A β-sheet offers a binder an awkward mixture of chemistry, with greasy side chains, charged groups and backbone edges lying close together. The site considered here, on the single-stranded DNA-binding protein of Enterobacteriaceae, was such a surface. It displayed the aromatic rings of F21, F59 and W87 among acidic and basic residues, and the problem was to suit them all with one helical minibinder of 78 residues.

Target sequence: MAKGINRVTLVGYLGQEPKIFREAEIAVAKLSLATSEEWTDKLTGEEKKQTEWHHVTLFGKLADVAEKFLHTGSLIFVEGQLQTHRWKDQSDIERYTTEIVVKHGGTMQMLGQATGTQSELLASSPIDFDEDA

Starting binder: QPPDFDLNDPEELAAVLAYLAHEYGPEVAEAFLRFFLRFRRRHPDLSARNIGQAYLLHYLDVDIRDVDRATARWLESQ

In silico complex, binder last:
Amino acid sequence: MAKGINRVTLVGYLGQEPKIFREAEIAVAKLSLATSEEWTDKLTGEEKKQTEWHHVTLFGKLADVAEKFLHTGSLIFVEGQLQTHRWKDQSDIERYTTEIVVKHGGTMQMLGQATGTQSELLASSPIDFDEDA
Amino acid sequence: QPPDFDLNDPEELAAVLAYLAHEYGPEVAEAFLRFFLRFRRRHPDLSARNIGQAYLLHYLDVDIRDVDRATARWLESQ
């Protein structure tokens, strides 16, 4: 019996092409998803922007959808859950990685049109997917 | 602190395999291991965690975190 709520909801743009890993009938899709906040600095009048990068992992049929339909700059809605796991790096140091997992029961939906021209702004800060290894 | 098992560690992988053999039968544990090793070899940049999760969700309809907890409980009962 679960206690508490573990749900993550994000709307953002893909920063790069989905990474697709396939063996037989099983696919895993890894996404680099950007969410941004924008505001005007009250003292200088400058426009400010802060971008947060999220690691999203899709399992099951949603991985197939990602392979077929998602591209750099795609705008998507994601509902999933946080999962953290332990691993050791090359220096034998314990590390913890948190990812947003979307599996059966979760949601990933394309929202509107995201074109290649929009993707250039998002691709400047790709997220490294190899932290687990 | 919920338990988790680092499937890159041979002893921790063996613990998970022992639980799978107990709960689902030795053929399931063997199939998991063959899939895991093949997937890992072909996609060395995909985490062991994601590989295990993919198998568990697809063939057993179970989340890897549930397997972590069940493995830990089973080992303590030995």

The structures were computed, and every effect on binding was judged from a model of the interface, not measured. Each candidate was made from, and compared with, the best design so far, called the reference.

The first candidate carried H43N, D45E and R65Q. In the binder, loop residues H43 and D45 rested on target F21, with D45 also near the like-charged target D130. R65, in helix 4, hydrogen-bonded to target Q81 and lay against Q83, close to the positive K103. Predicted binding by this variant surpassed that of the starting design, and it became the reference. N43 kept the histidine's hydrogen bond to the backbone of target R22, E45 stayed on F21, and Q65 stayed on Q83 without the bond to Q81. Both like-charge encounters disappeared, which plausibly explained the gain.

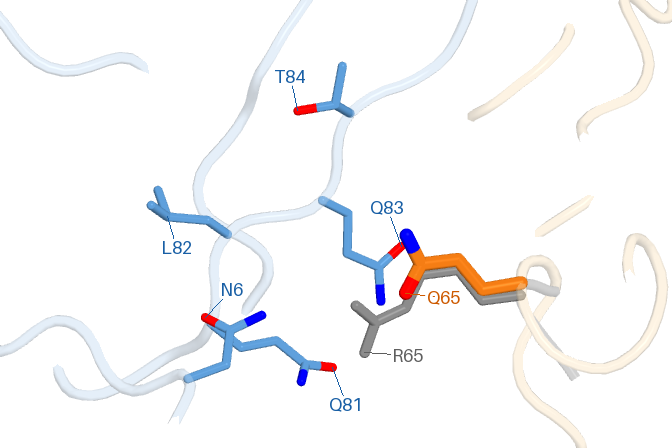
R65Q beside target Q81, Q83 and T84, with the old side chain gray, the new one orange and target residues blue. Only one of the repeated predictions is pictured each time, with dashes for its possible hydrogen bonds; the text counts only contacts that most of the models share.

N8Q and D63A altered binder loops. N8 only grazed target W87 and A133, whereas D63 formed a hydrogen bond to target Q83 and a salt bridge with K103. With these mutations, the binder was predicted to hold the target far less firmly. No reliable pose emerged. Removal of the carboxylate seemed the likelier cause, since the asparagine had contributed so little contact.

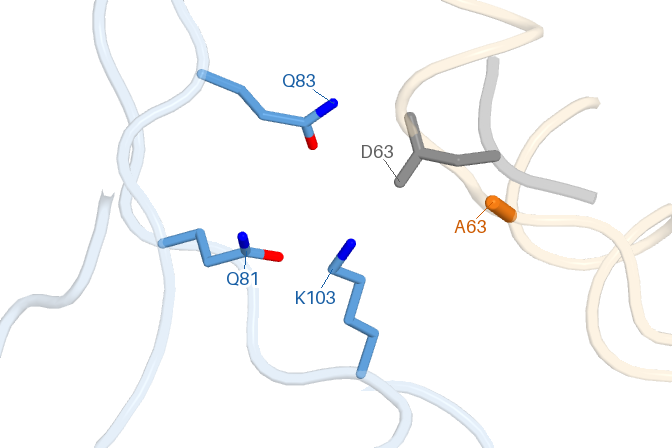
D63A with target Q81, Q83 and K103.

The next candidate combined D4Q, E12Y and L46I. Binder D4 and E12 both paired with the charge of target R86, D4 also bonding to its backbone, while L46 lay on target F21 and V28. Following these mutations, the binder was expected to bind much less tightly. Q4 merely leaned on R86, Y12 found no steady partner, and I46 lost V28. Binder D6 also let go of target W87 and K88, suggesting that the N-terminal loop had loosened despite new contacts elsewhere.

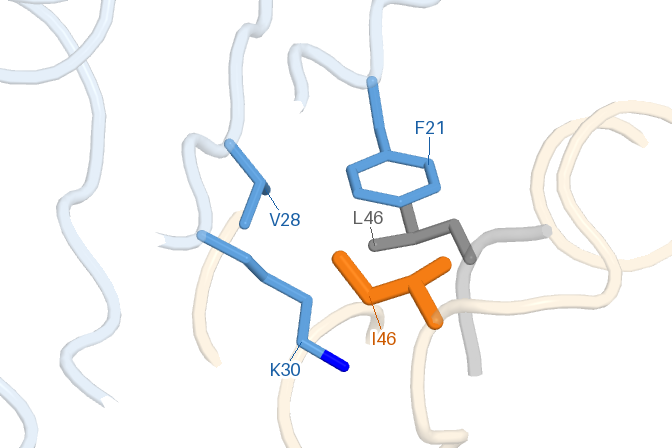
L46I with target F21, V28 and K30.

N8Y, R42K and Q53H were tried together. Besides the peripheral N8, they replaced binder R42, salt-bridged to target E23, and Q53, which lay on target F59 and hydrogen-bonded to Q83. The set was predicted to hurt binding. K42 preserved the salt bridge and Y8 remained marginal, but H53 kept only the packing. The rigid imidazole may have been unable to reach Q83 as the flexible amide had.

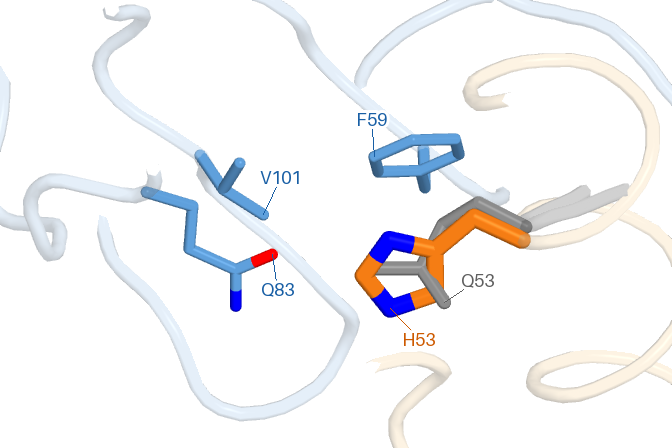
Q53H with target F59, Q83 and V101.

L46W, H58I and Y59W changed the binder leucine on target F21 and V28, along with two helix 3 residues that hydrogen-bonded to target E25 and covered I26. Computed binding by this variant trailed far behind that of the reference. The complex could not be modelled with confidence, so it remained conjecture whether the bulky indoles or the loss of the histidine did the damage.

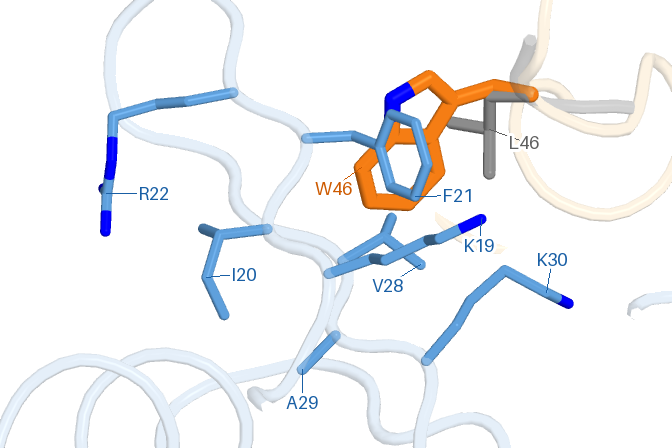
L46W laid onto the reference pose, among target K19, F21, V28 and K30.

Another candidate bore D4G, E45F and I64E. Binder D4 gripped target R86, E45 touched F21, and I64, in helix 4, brushed Q83. With these changes, the modelled binder held the target much more weakly and had no dependable placement. Glycine would have removed the side-chain bonds to R86 and made the loop more flexible, although either companion mutation could have contributed.

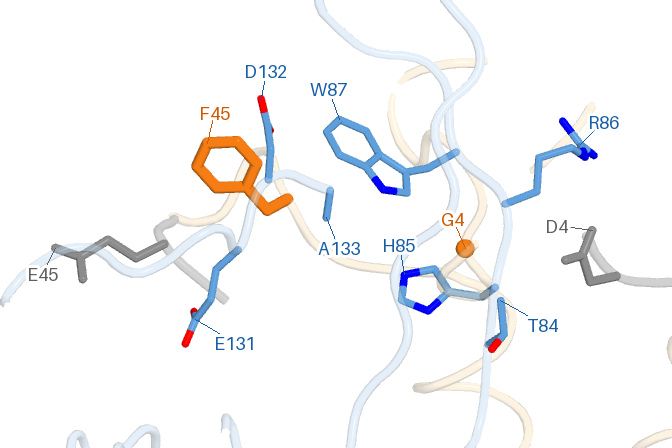
D4G and E45F laid onto the reference pose, near target H85, R86, W87 and D132.

F39G and L46Y both bordered target F21. Binder F39, in helix 2, spanned target F21, R22 and E23, and L46 met F21 and V28. Following this pair, the binder was predicted to bind about as tightly as the reference, which was retained. G39 made little contact, but Y46 spread over target K19, I20, F21, V28 and K30 and hydrogen-bonded to the backbone of K19 and V28. Binder F35 and I51 also gained contact with F21. This packing apparently offset the missing ring and the hydrogen bonds lost by binder N43, N50 and Q53.

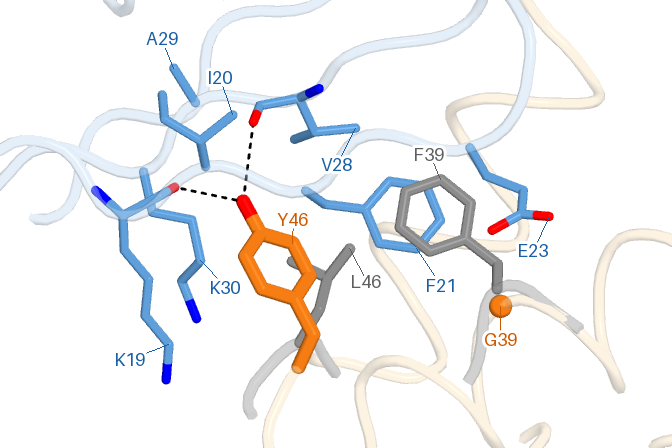
L46Y and F39G with target K19, F21, E23, V28 and K30.

E45Q, R49E and Y55F replaced binder residues that respectively touched target F21, lay along H85 and skimmed I26. They were predicted to harm binding severely. Q45 had no lasting contact, E49 scarcely reached H85, and F55 stayed peripheral. Binder D4 and D6 also lost contacts with target R86 and W87, so poorer cover of H85 may have unsettled the hold on that whole strand.

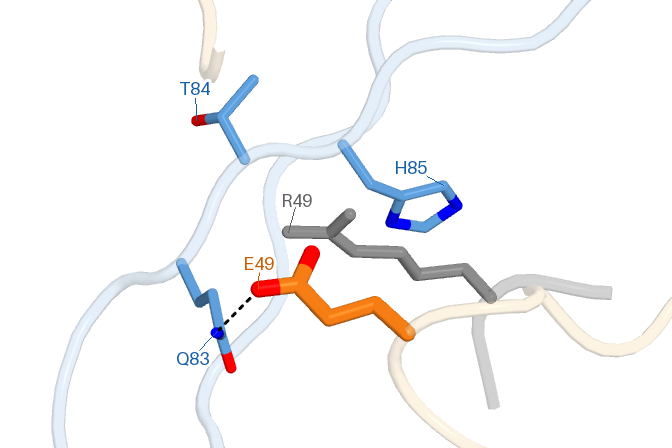
R49E with target Q83, T84 and H85.

L46I returned alongside H58S. Binder L46 rested on target F21 and V28, while H58 lay against E25 and I26 and hydrogen-bonded to E25. Predicted binding by the variant fell short of that of the reference. This time I46 kept both partners, but S58 lost E25 and hardly met I26, and binder Q53 lost its bond to target Q83. Serine was probably too short to do the histidine's work.

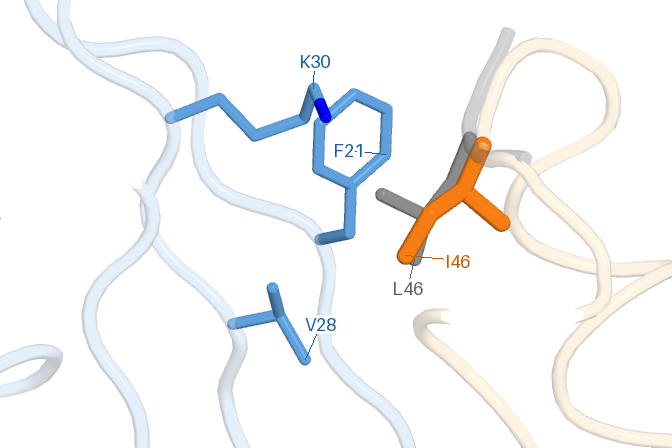
L46I against target F21, V28 and K30.

D6F, A48K and N50Y came next. Binder D6 lay on target W87 and bonded to the K88 backbone, A48 had no regular partner, and N50 hydrogen-bonded to target K30 and E99. With these mutations, the computed hold on the target was far weaker. Y50 kept the bond to E99 and packed broadly, including on target T57, F59 and H85, but lost K30. Neither F6 nor K48 engaged, and binder D4 lost its salt bridge to target R86. Added packing seemingly could not repay the polar anchoring given up.

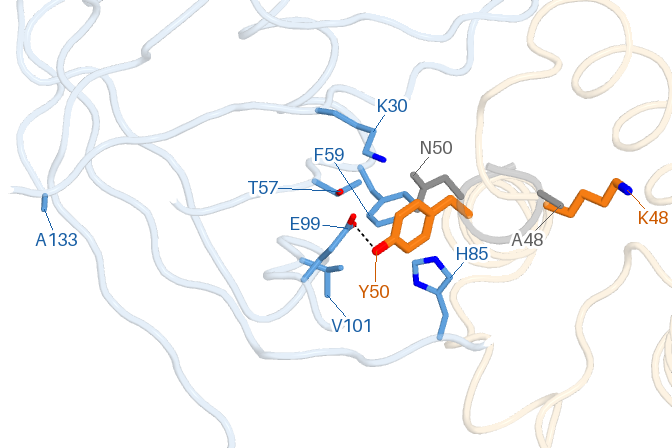
N50Y and A48K with target K30, T57, F59, H85 and E99.

D4E, R42N and D63E each changed a salt-bridging binder residue, the target partners being R86, E23 and K103 respectively. Following these mutations, the binder was expected to bind less tightly. E4 kept a bond to the R86 backbone but lost the salt bridge, N42 offered E23 only a hydrogen bond, and E63 kept K103 but lost Q83. Binder D6 and E12 also disengaged. The longer acids may have preserved charge at the expense of geometry.

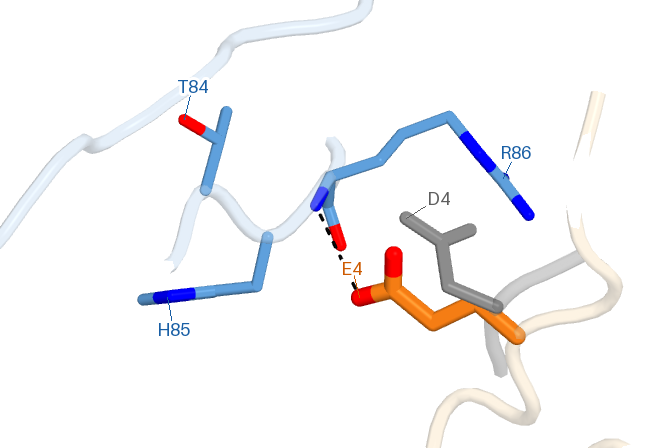
D4E with target T84, H85 and R86.

Y59F and Q65M each removed a polar group. Binder Y59 hydrogen-bonded to target E25 and covered I26, and Q65 lay against target Q83. The pair was predicted to help binding, and this candidate became the reference. Binder F59 still covered I26, and M65 still met Q83. The contacts did not explain the gain, though a hydroxyl bond at an exposed site may be worth little in competition with water.

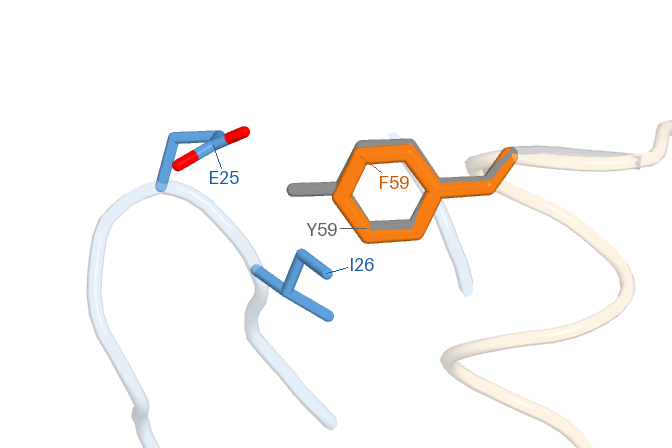
Y59F with target E25 and I26.

N50H was then combined with the reversion F59Y. Binder N50 bonded to target K30 and E99 and touched target F59, while the binder's own F59 lay on target I26. Modelled binding by this variant lagged far behind that of the reference. Y59 regained E25, but H50 bonded only to E99, and binder D6 and Q53 lost their hydrogen bonds. Like tyrosine before it, histidine did not reproduce the asparagine's link between oppositely charged residues, a plausible part of the loss.

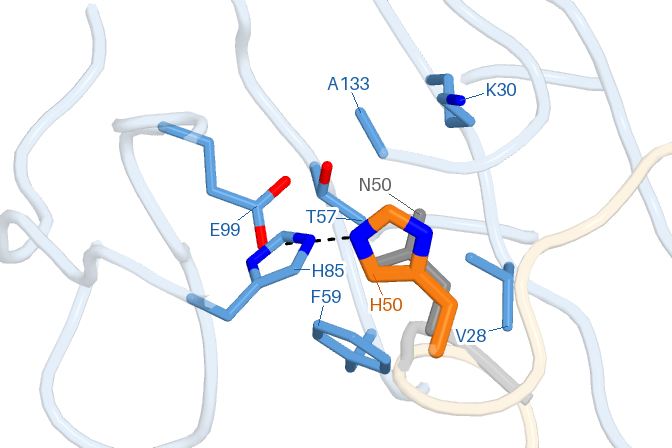
N50H with target K30, T57, F59 and E99.

A further candidate carried D4S, R49Y and the reversion M65Q. Binder D4 held target R86 by charge, packing and a bond to its backbone, R49 lay on H85, and M65 on Q83. With these mutations, the binder was predicted to hold the target more firmly, making this the new reference. S4 gave up the salt bridge but bonded to R86 through both side chain and main chain. Y49 packed on H85, and Q65 now hydrogen-bonded to Q83 and the T84 backbone. Closer pairing along this strand was a likely reason, implying that position 4 needed a short hydrogen-bonding group more than a charge.

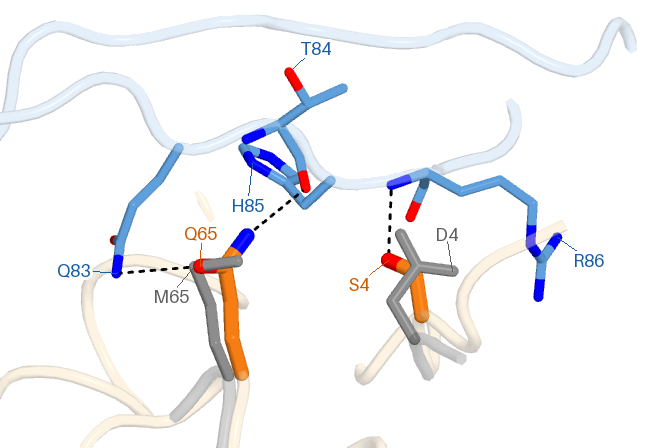
D4S and M65Q with target Q83, T84, H85 and R86.

D63L and Q65S changed the binder residues that shared target Q83, D63 also pairing with K103 and Q65 with the T84 backbone. Following these mutations, predicted binding was much looser, and no convincing complex formed. Leucine could supply neither the charge nor the hydrogen bond of aspartate, and serine may have lacked the reach of glutamine.

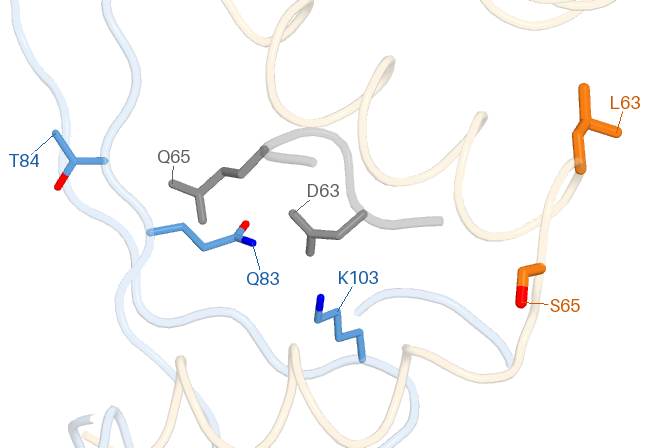
Q65S and D63L laid onto the reference pose, beside target Q83, T84 and K103.

D6M, N43D and Y49A were spread across the interface. Binder D6 engaged target W87 and K88, N43 met F21 and the R22 backbone, and Y49 covered H85. Together they were predicted to damage binding greatly, leaving the pose unresolved. Each removed something potentially useful: a hydrogen-bond acceptor at position 6, an amide donor at 43 and an aromatic surface at 49.

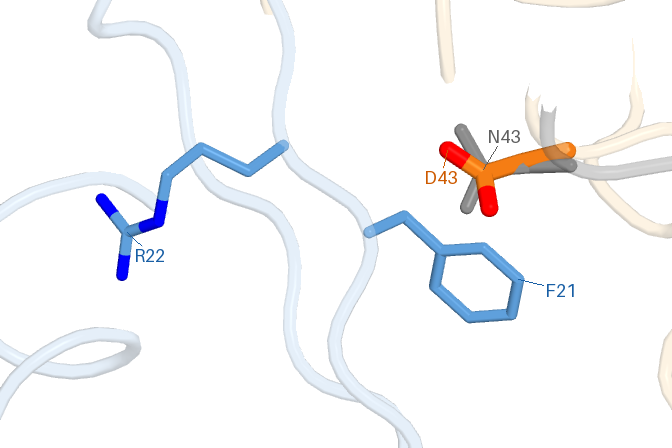
N43D with target F21 and R22.

F35V, R38E and Y49I followed. In binder helix 2, F35 lay over target E23 and I26 and R38 paired with E23, while Y49 in helix 3 covered target H85. Computed binding by this variant was far below that of the reference. V35 barely reached its partners, and E38 set a negative charge beside E23. I49 still touched H85, but the binder's N-terminal loop lost contacts. Repulsion and thinner packing around E23 offered the simplest explanation.

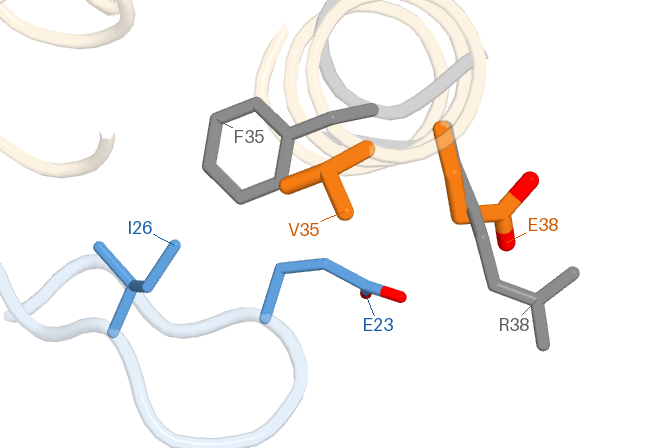
F35V and R38E with target E23 and I26.

Q1M, L46A and A54N were also tested. Binder Q1 just touched target Y96, L46 sat among F21, V28 and K30, and A54 faced target F59. With these changes, the binder was predicted to hold on far less firmly, and its position was uncertain. Alanine at 46 probably left the hydrophobic patch uncovered, while asparagine at 54 may have crowded a polar group against the ring.

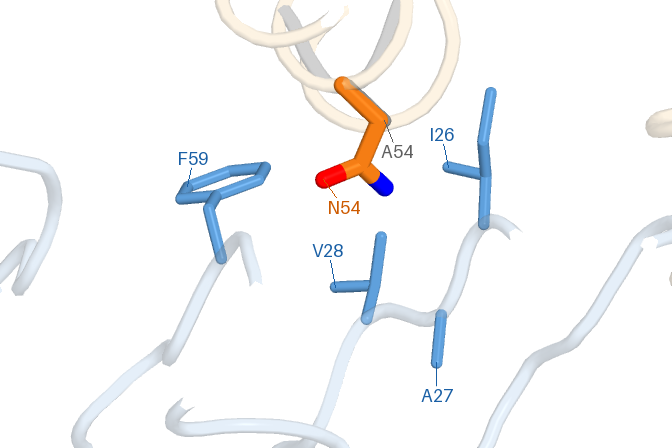
A54N laid onto the reference pose, with target I26, V28 and F59.

F35L, F39N and D63Q replaced the binder rings covering target F21 to E23 and I26, and the acid bonded to target Q83 and K103. Following these mutations, the binder was expected to bind far less tightly, again without a trustworthy pose. No tyrosine at 46 was present to compensate for losing F39, and glutamine could not form the salt bridge to K103, so both regions may have suffered.

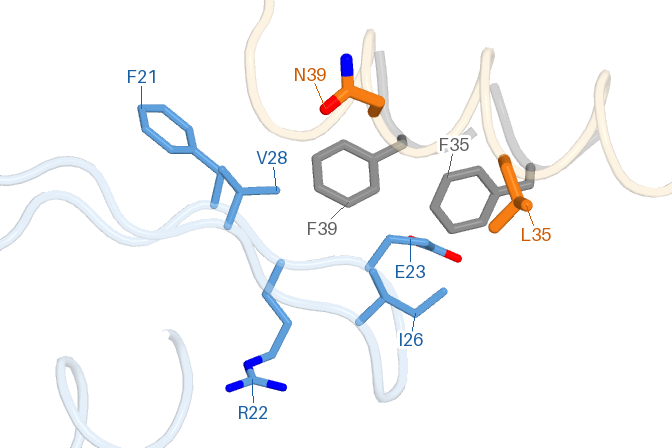
F39N and F35L laid onto the reference pose, with target F21, R22, E23 and I26.

The best design overall was the candidate that introduced S4 and Y49. It differed from the start by D4S, H43N, D45E, R49Y, Y59F and R65Q, and was predicted to bind far better, with a confidently modelled interface.

Final binder: QPPSFDLNDPEELAAVLAYLAHEYGPEVAEAFLRFFLRFRRRNPELSAYNIGQAYLLHFLDVDIQDVDRATARWLESQ

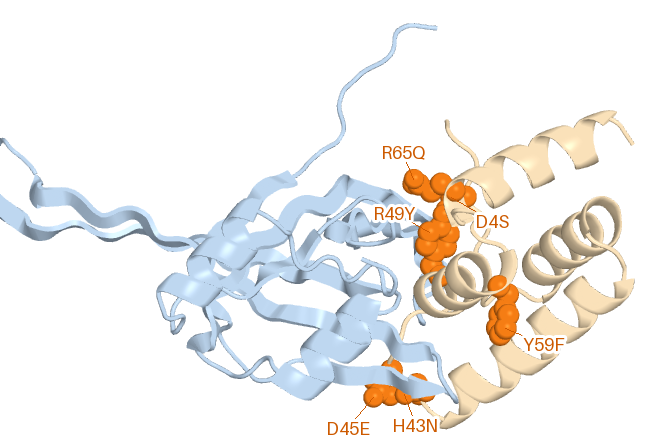
The final complex, with the target pale blue, the binder pale orange and side chains that differ from the start as orange spheres.

The predictions favored a hydrophobic core fenced by well-placed polar groups, although mutations always came in sets and individual preferences remained inferences. Target F21, I26 and V28 were suited by phenylalanines at binder positions 35, 39 and 59 and leucine at 46, with tyrosine at 46 apparently able to compensate for a missing ring at 39. Target F59 was met by the small A54 and by Q53 and L57, and target H85 by tyrosine at 49.

Around that core, the models favored positive side chains at binder 38 and 42 for target E23, asparagine at 43 for the R22 backbone, histidine at 58 for E25, and asparagine at 50 between K30 and E99. Target Q83 drew hydrogen bonds from glutamines at 53 and 65 and from aspartate at 63, which also paired with K103 and was never replaced without a predicted loss. The target strand from R86 to K88 was best served by serine at binder 4, aspartate at 6 and glutamate at 12. The predictions argued against like charges near target E23 or K103, rings in place of the amides at binder 50 and 53, shrinking core side chains without compensation, and changes that loosened the binder's N-terminal loop.